Target, the ribonuclease VapC from Hyphomicrobiales: MILLDTHVLIWALEDDRRLAGDARERLRQSAQLAVSAISIWEIAMLVERRRLVLTQDLEAWVAKVLSIPQLLLIPIDPAIAIDSVRLRPPFHPDPADRLIVATARFLRAPLMTADRAILAYADAGHVDVIAAE

Starting design, an 85-residue minibinder: SNRETILKIFHKFFQSLLKSFNINSKISLEEFEEFLEKIGKAEEDGDDDDDDVDEELKDLLGGNGEYQEFFKKILYFMYKWLKDD

Co-folded model of the target and the binder:
Amino acid sequence: MILLDTHVLIWALEDDRRLAGDARERLRQSAQLAVSAISIWEIAMLVERRRLVLTQDLEAWVAKVLSIPQLLLIPIDPAIAIDSVRLRPPFHPDPADRLIVATARFLRAPLMTADRAILAYADAGHVDVIAAE
Amino acid sequence: SNRETILKIFHKFFQSLLKSFNINSKISLEEFEEFLEKIGKAEEDGDDDDDDVDEELKDLLGGNGEYQEFFKKILYFMYKWLKDD
Repeated sequence: MILLDTHVLIWALEDDRRLAGDARERLRQSAQLAVSAISIWEIAMLVERRRLVLTQDLEAWVAKVLSIPQLLLIPIDPAIAIDSVRLRPPFHPDPADRLIVATARFLRAPLMTADRAILAYADAGHVDVIAAE
Repeated sequence: SNRETILKIFHKFFQSLLKSFNINSKISLEEFEEFLEKIGKAEEDGDDDDDDVDEELKDLLGGNGEYQEFFKKILYFMYKWLKDD
């Protein structure tokens, strides 16, 4: 199982070249993919603020994501929420990044990301990561 | 362009969180917006000891202080989005 960071989900669905070829192949070979509910919320917000332009309208795009057979949408469980506020320092990122990291920890699954703060946090051994670039 | 649409999305998401935490509290869209403003002003002023805002949040969470830090952080995050920061 691989948990996708928000940007990785966008890059994979939009065929963005920022997603490295070996990262894309790992996603294709994985029997199970996971996305946090916070990522869907973030995408909705970016589209409403016109900071993200998708090839489809938001509802159609989300429906396409949720129709992927090997993809699970992971809710924000109370245990995930508690872990997100208790992540060991140094890790300062916003609540969305903390929830995504806590979700990966809860699932015991690697998080595919290009976020430098998350990659640095993984160097301390607190979360397993796959570099997306 | 759609602050009201964003606020409705936040309100629905917040109610979904309460349900996931088995919290049966209800809050109207208008009450939710007012509460976001209270949380956001308290956090911007750096006043962590605003007892009225903290008690109001605890009441909204069904008297349960266990999740208060998490909900305070998520509400402040929503407030910042509405402020277009």

The site is a largely helical surface of VapC. Target residues Ile38, Trp41, Met45, Ile76, Pro78, Ala81, Ile82, Val85 and Leu99 form a nonpolar stretch, accompanied by the Asp94–Ala96 segment and the charged Glu42, Glu48, Arg49 and Arg51. The binder meets it mainly with helix 1 (Ile6, Phe10, Phe13, Leu17, Phe21) and helix 4 (Glu69, Phe70, Phe77, Trp81, Leu82). All structures and binding effects described here are computed, and none has been checked by experiment. Each trial mutates the reference, meaning the best design so far, and is compared with it.

Trial 1 introduces L17K, and the modelled interaction gets much weaker. In the reference, Leu17 of binder helix 1 rests against target Ile76, whereas the lysine variant cannot be placed reliably on the target. Putting a charge against a hydrocarbon side chain probably costs hydration and offers no compensating partner.

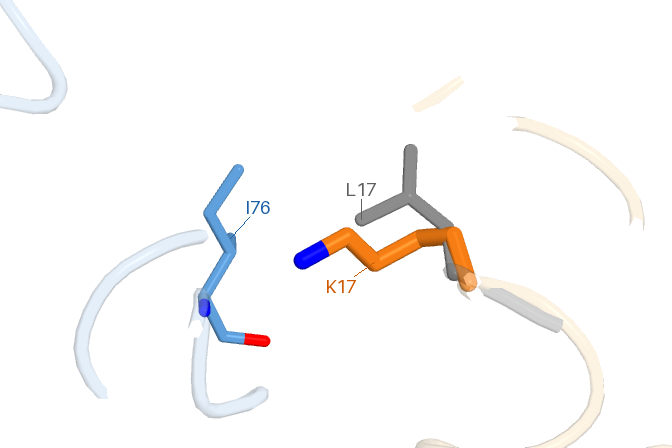
L17K beside target Ile76, with the variant laid onto the reference pose, the old side chain in gray, the new one in orange and target residues in blue. These views use one predicted model apiece and draw its polar contacts as dashes; the description keeps to bonds found in a majority of the models.

In trial 2, K73A is predicted to improve binding. Lys73, in binder helix 4, only grazes target Val85, and the alanine makes similarly marginal contact with target Pro95. The contacts do not explain the gain, although alanine suits a helix and removes a flexible, charged group from a nonpolar neighborhood. K73A becomes part of the reference.

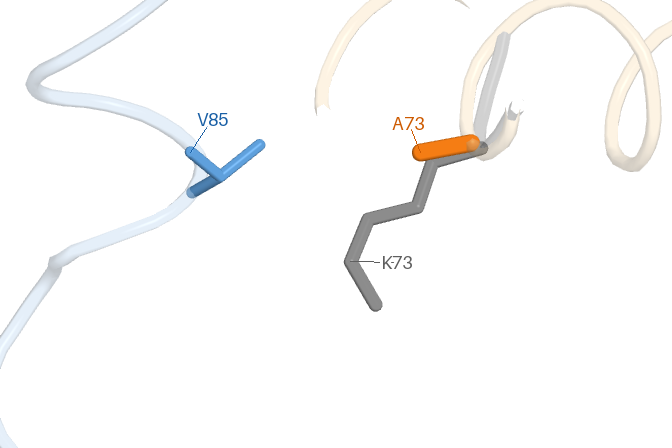
K73A shown with target Val85.

The F70Y variant of trial 3 is a far poorer predicted binder. Phe70 of helix 4 sits among target Ala81, Val85 and Leu99, and with tyrosine there the model finds no dependable binding arrangement. The only addition is a hydroxyl, which suggests that this nonpolar pocket lacks either the room or a hydrogen-bond partner for it.

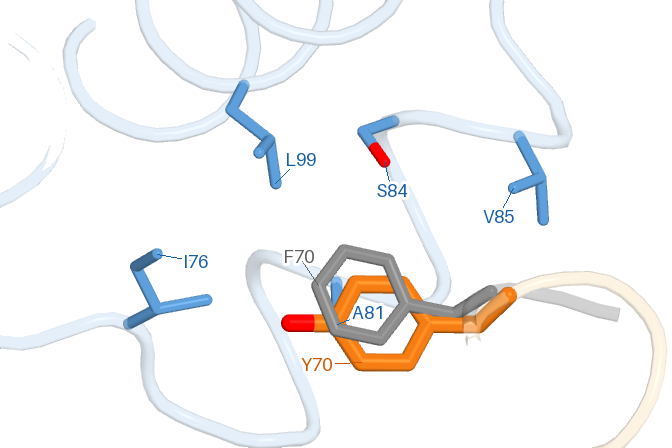
F70Y among target Ile76, Ala81, Ser84, Val85 and Leu99.

Trial 4 tests F77H, which leaves predicted binding about the same. Phe77, further along helix 4, lies against target Trp41, Asp94, Pro95 and Ala96. The smaller histidine keeps Trp41 and Pro95 but no longer reaches Asp94 or Ala96. A flat, more polar ring thus appears adequate here, but the reference keeps Phe77.

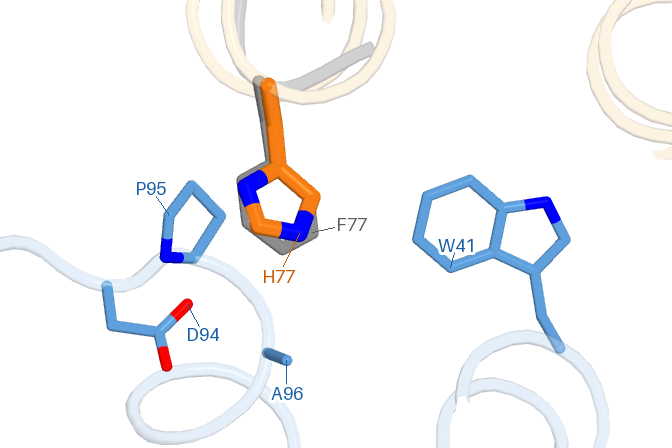
F77H with target Trp41, Asp94, Pro95 and Ala96.

With D85E, in trial 5, the design comes out behind in the prediction. The binder's C-terminal Asp85 has a backbone hydrogen bond to target Arg51, which the glutamate exchanges for a salt bridge with target Arg49. Binder Glu66 gains contact with target Ile82, but binder Asp84 loses its backbone hydrogen bond to Arg49. The new charge pair apparently does not repay the disturbed backbone bonding, and the mutation is dropped.

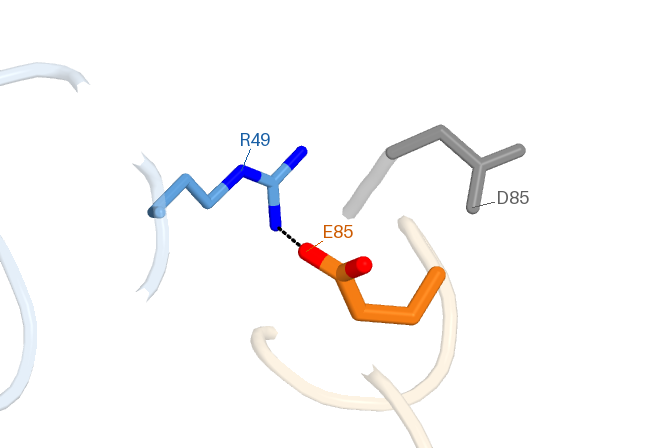
D85E near target Arg49, with the earlier binder laid onto the new pose.

Trial 6 makes F77L, and the modelled interaction weakens. Like histidine, leucine retains target Trp41 and Pro95 and gives up Asp94 and Ala96. Elsewhere, binder Phe70 shifts from target Val85 to Ile76, binder Trp81 meets Trp41, and binder Ser1 hydrogen-bonds to target Arg49. Since histidine loses the same local contacts without penalty, the likelier problem is shape: a branched side chain may fit against tryptophan and proline less well than a flat ring.

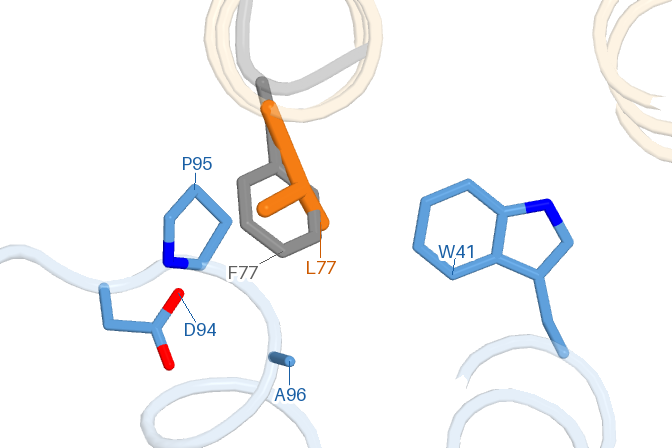
F77L with target Trp41, Asp94, Pro95 and Ala96.

F21Y, in trial 7, is predicted to impair binding severely. Phe21 of helix 1 covers target Pro78 and Ala81, while the tyrosine variant yields no trustworthy model of the complex. As at binder position 70, an added hydroxyl seems poorly accommodated against small nonpolar target residues.

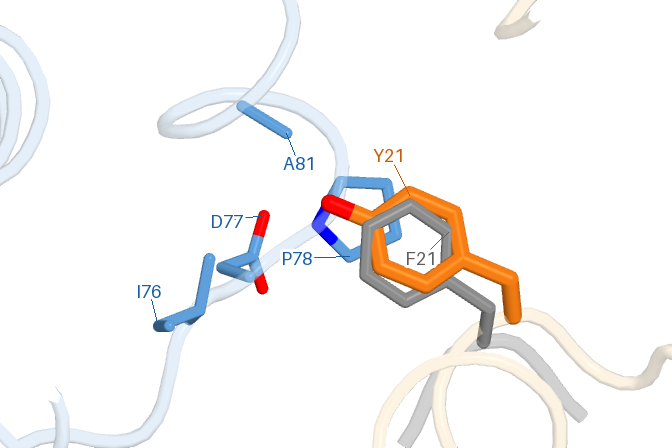
F21Y beside target Ile76, Asp77, Pro78 and Ala81.

Trial 8 places F21I at the same position, and the design falls far behind in the prediction. Its placement on the target is uncertain, so no new contacts can be assigned. Isoleucine is nonpolar, but is shorter than phenylalanine and branches close to the backbone. Taken with F21Y, this suggests that the target's Pro78–Ala81 patch selects for the size and shape of a plain phenyl ring. Phe21 stays.

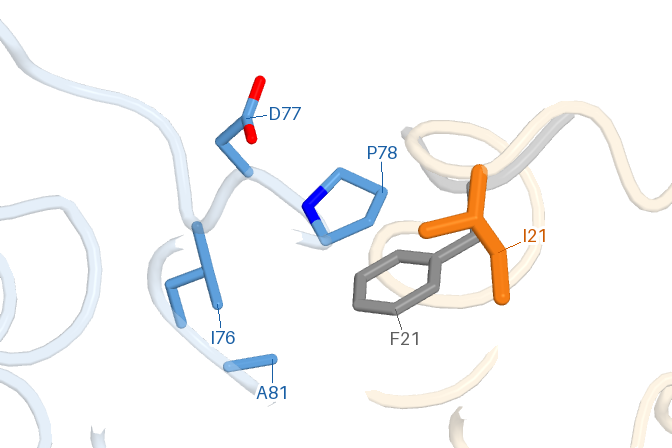
F21I beside target Ile76, Asp77, Pro78 and Ala81, with the variant laid onto the reference pose.

In trial 9, I6V gives a poorer predicted binder. Ile6 of helix 1 contacts target Met45 and Arg49, as does the valine, but the backbone hydrogen bond from binder Asp84 to Arg49 disappears. The extra carbon of isoleucine may help hold the arginine where the binder's tail can reach it, and the reference retains Ile6.

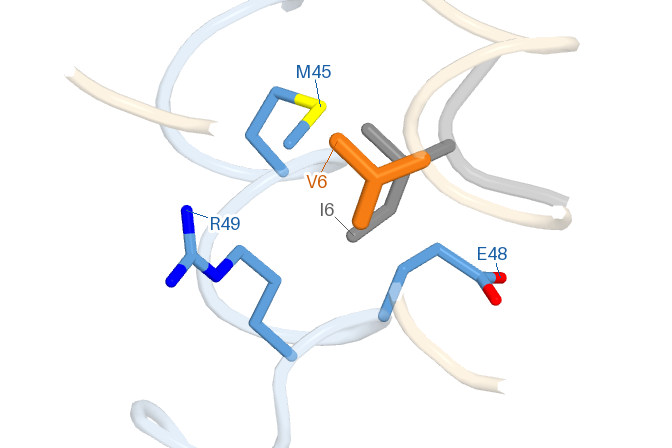
I6V with target Met45, Glu48 and Arg49.

Trial 10 introduces F10Y, which weakens the modelled interaction. Either ring at this helix 1 position lies against target Trp41 and Met45, and the hydroxyl gains no hydrogen bond. Binder Ile6 meanwhile loses contact with target Arg49. The slightly larger side chain may ease this end of the helix away from the target, and it is not kept.

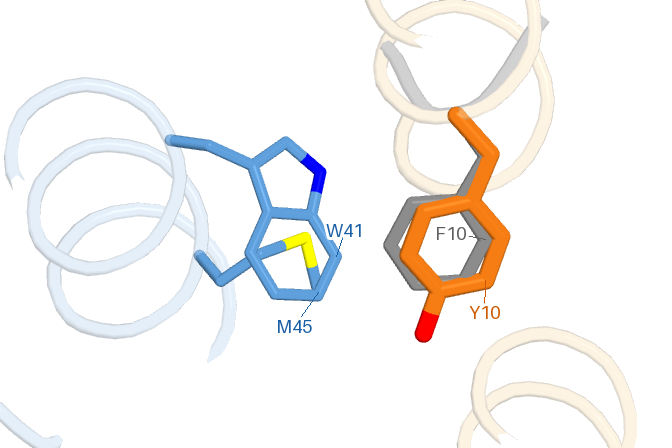
F10Y with target Trp41 and Met45.

For E69L, in trial 11, predicted binding is essentially unchanged. Glu69 of helix 4 already touches target Val85, and leucine does likewise, while binder Ile9 loses contact with target Glu48. A nonpolar side chain might seem the better partner for valine, but this contact appears insensitive to the swap. The reference keeps Glu69.

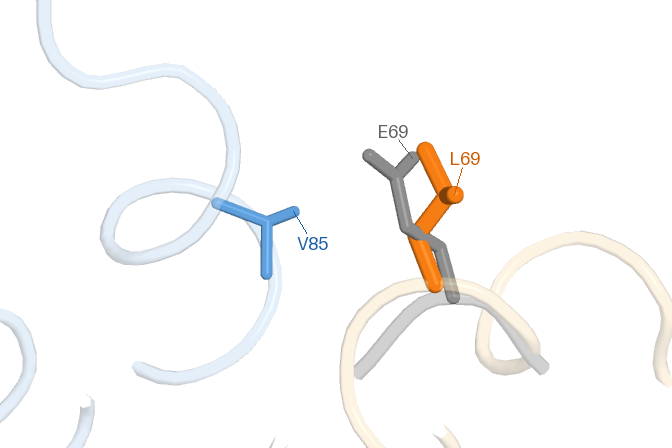
E69L beside target Val85.

Trial 12 tests F77Y, and the modelled interaction gets stronger. Tyrosine preserves the phenylalanine's contacts with target Trp41, Asp94, Pro95 and Ala96 and adds a hydrogen bond to target Glu42. Binder Trp81 also comes against Trp41. The likely advantage is that the ring keeps its fit while the hydroxyl finds an acidic partner, something the tyrosines at binder positions 10, 21 and 70 are not seen to do. The reference now carries K73A/F77Y.

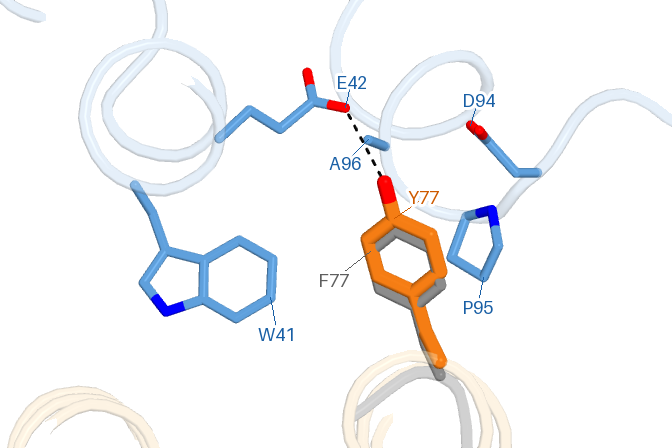
F77Y with target Trp41, Glu42, Asp94, Pro95 and Ala96.

D85N, in trial 13, is predicted to impair binding greatly. In the current reference, binder Asp85 only brushes target Arg49, yet the asparagine variant has no reliable bound arrangement. Losing a negative charge near the target's arginines could contribute, but D85E keeps the charge and also does worse than aspartate. The contacts do not account for so large an effect, and Asp85 remains.

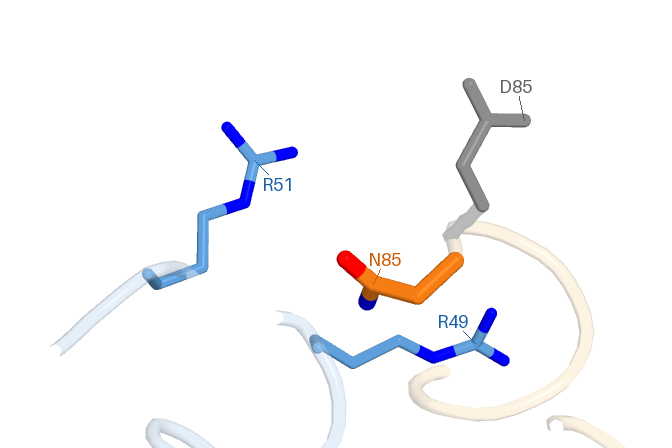
D85N near target Arg49 and Arg51.

With F10S, trial 14 produces a far better predicted binder. Phe10 lies against target Trp41 and Met45; serine gives up Met45 but stays in contact with Trp41 and hydrogen-bonds to it. Other helix 1 residues engage as well: Asn2 hydrogen-bonds to the backbone of target Glu48, Thr5 meets Glu48, and Ile9 reaches target Ala44. The phenyl ring may have been propping the helix away from the surface, which would also fit the setback with tyrosine. The reference becomes F10S/K73A/F77Y.

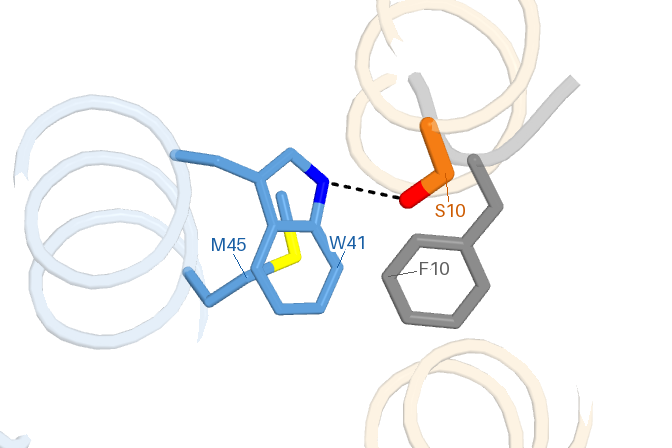
F10S with target Trp41 and Met45.

Trial 15 introduces I74F, with no appreciable change in the modelled interaction. Ile74 of helix 4 is only just within reach of target Ile38 and Leu99, and phenylalanine makes full contact with both. There appears to be room for a ring, but filling it brings no net gain, so Ile74 is retained.

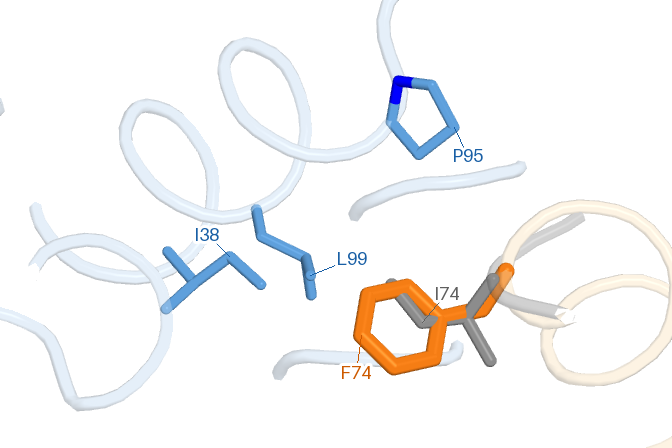
I74F with target Ile38, Pro95 and Leu99.

In trial 16, N2T comes out level in the prediction. Asn2, near the start of helix 1, hydrogen-bonds to the backbone of target Glu48, whereas threonine leans against target Arg49. The hydrogen bond appears replaceable, which suggests it is not the main source of the F10S gain. The reference keeps Asn2.

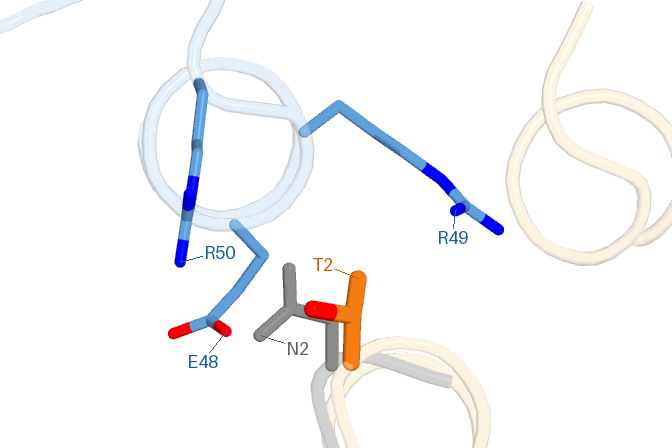
N2T near target Glu48, Arg49 and Arg50.

Trial 17 makes L82E, and predicted binding holds steady. Leu82 of helix 4 hydrogen-bonds to target Arg49 through its backbone, so glutamate can do the same. Binder Asp85 gains a salt bridge with Arg49, but binder Arg3 also comes close to that positive charge. Attraction and repulsion may roughly cancel, and the mutation is not adopted.

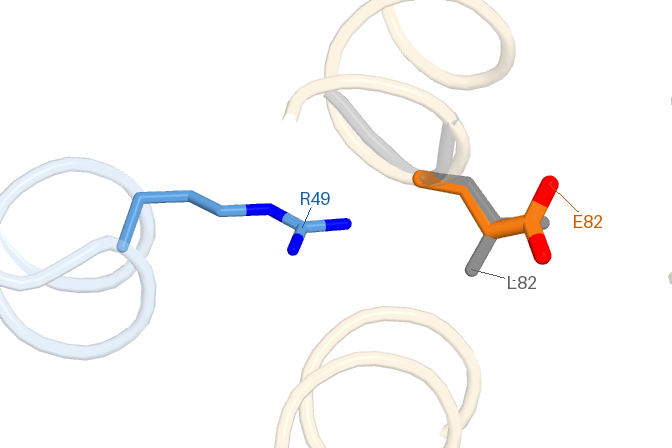
L82E beside target Arg49.

The D84E variant of trial 18 is a comparable predicted binder. Asp84, in the binder's tail, has a backbone hydrogen bond to target Arg49 and a salt bridge with target Arg51. Glutamate preserves both and also rests against Arg49. Either acid seems to serve at this position, and Asp84 is left in place.

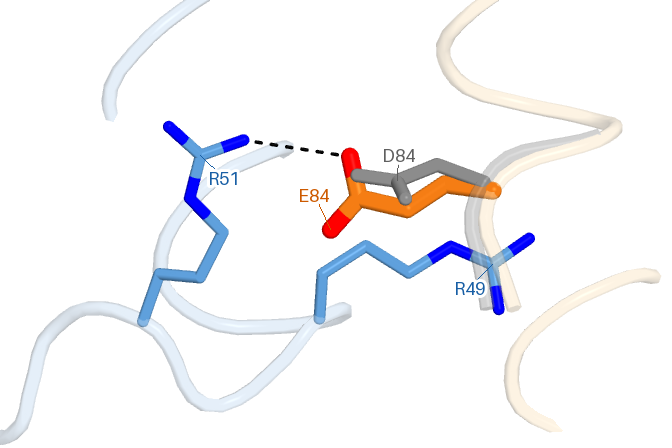
D84E with target Arg49 and Arg51.

Trial 19 tests S10R, and the modelled interaction becomes much weaker. The serine's contact and hydrogen bond with target Trp41 are lost, and the arginine instead lies against target Met45, with its charge close to target Arg49. Binder Thr5, Ile9 and Phe13 lose contact with target Glu48, Ala44 and Ala37, respectively, although Ile9 picks up Glu48. Bulk and charge repulsion probably combine to unseat helix 1, so Ser10 stays.

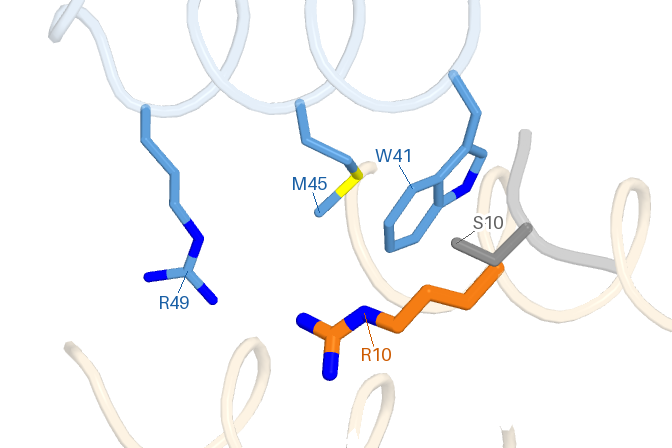
S10R with target Trp41, Met45 and Arg49.

The best design overall is F10S/K73A/F77Y, a far better predicted binder than the starting design, with a confidently modelled interface.

Final sequence: SNRETILKISHKFFQSLLKSFNINSKISLEEFEEFLEKIGKAEEDGDDDDDDVDEELKDLLGGNGEYQEFFKAILYYMYKWLKDD

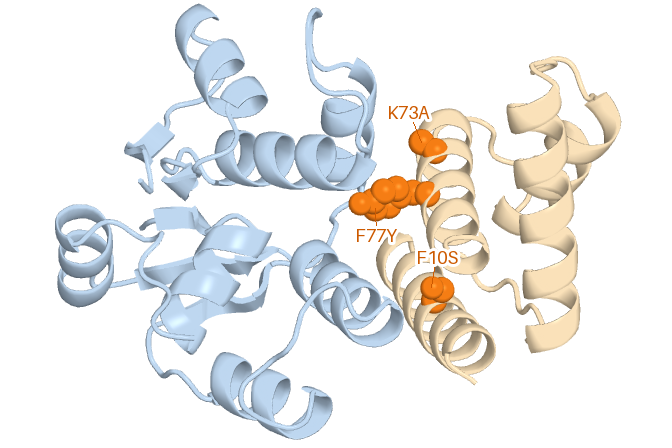
The final complex, with the target in pale blue, the binder in pale orange and the side chains that differ from the start as orange spheres.

Against VapC, the predictions favor closely fitted nonpolar side chains over target Ile76, Pro78, Ala81, Val85 and Leu99. Binder Leu17, Phe21 and Phe70 provide them, and lysine at 17, tyrosine at 21 or 70, and isoleucine at 21 are all to be avoided. Binder Phe13 and Trp81 also make broad contact around target Trp41, but their side-chain preferences are untested.

Near target Trp41, the predictions favor a small hydrogen-bonding residue at binder position 10, where serine does better than phenylalanine, tyrosine or arginine. Position 77 appears to need a flat ring, preferably tyrosine, which in the final model hydrogen-bonds to target Glu42 and Asp94. Isoleucine is preferred to valine at position 6, and alanine to lysine at 73.

At target Arg49 and Arg51, the predictions favor keeping the backbone hydrogen bonds that binder residues 81, 82 and 84 make to Arg49, together with an acid at 84 and aspartate at 85, and keeping further positive charge away. Binder positions 2, 69, 74 and 82 tolerate the substitutions tried, but added contact or a new salt bridge does not by itself improve predicted binding.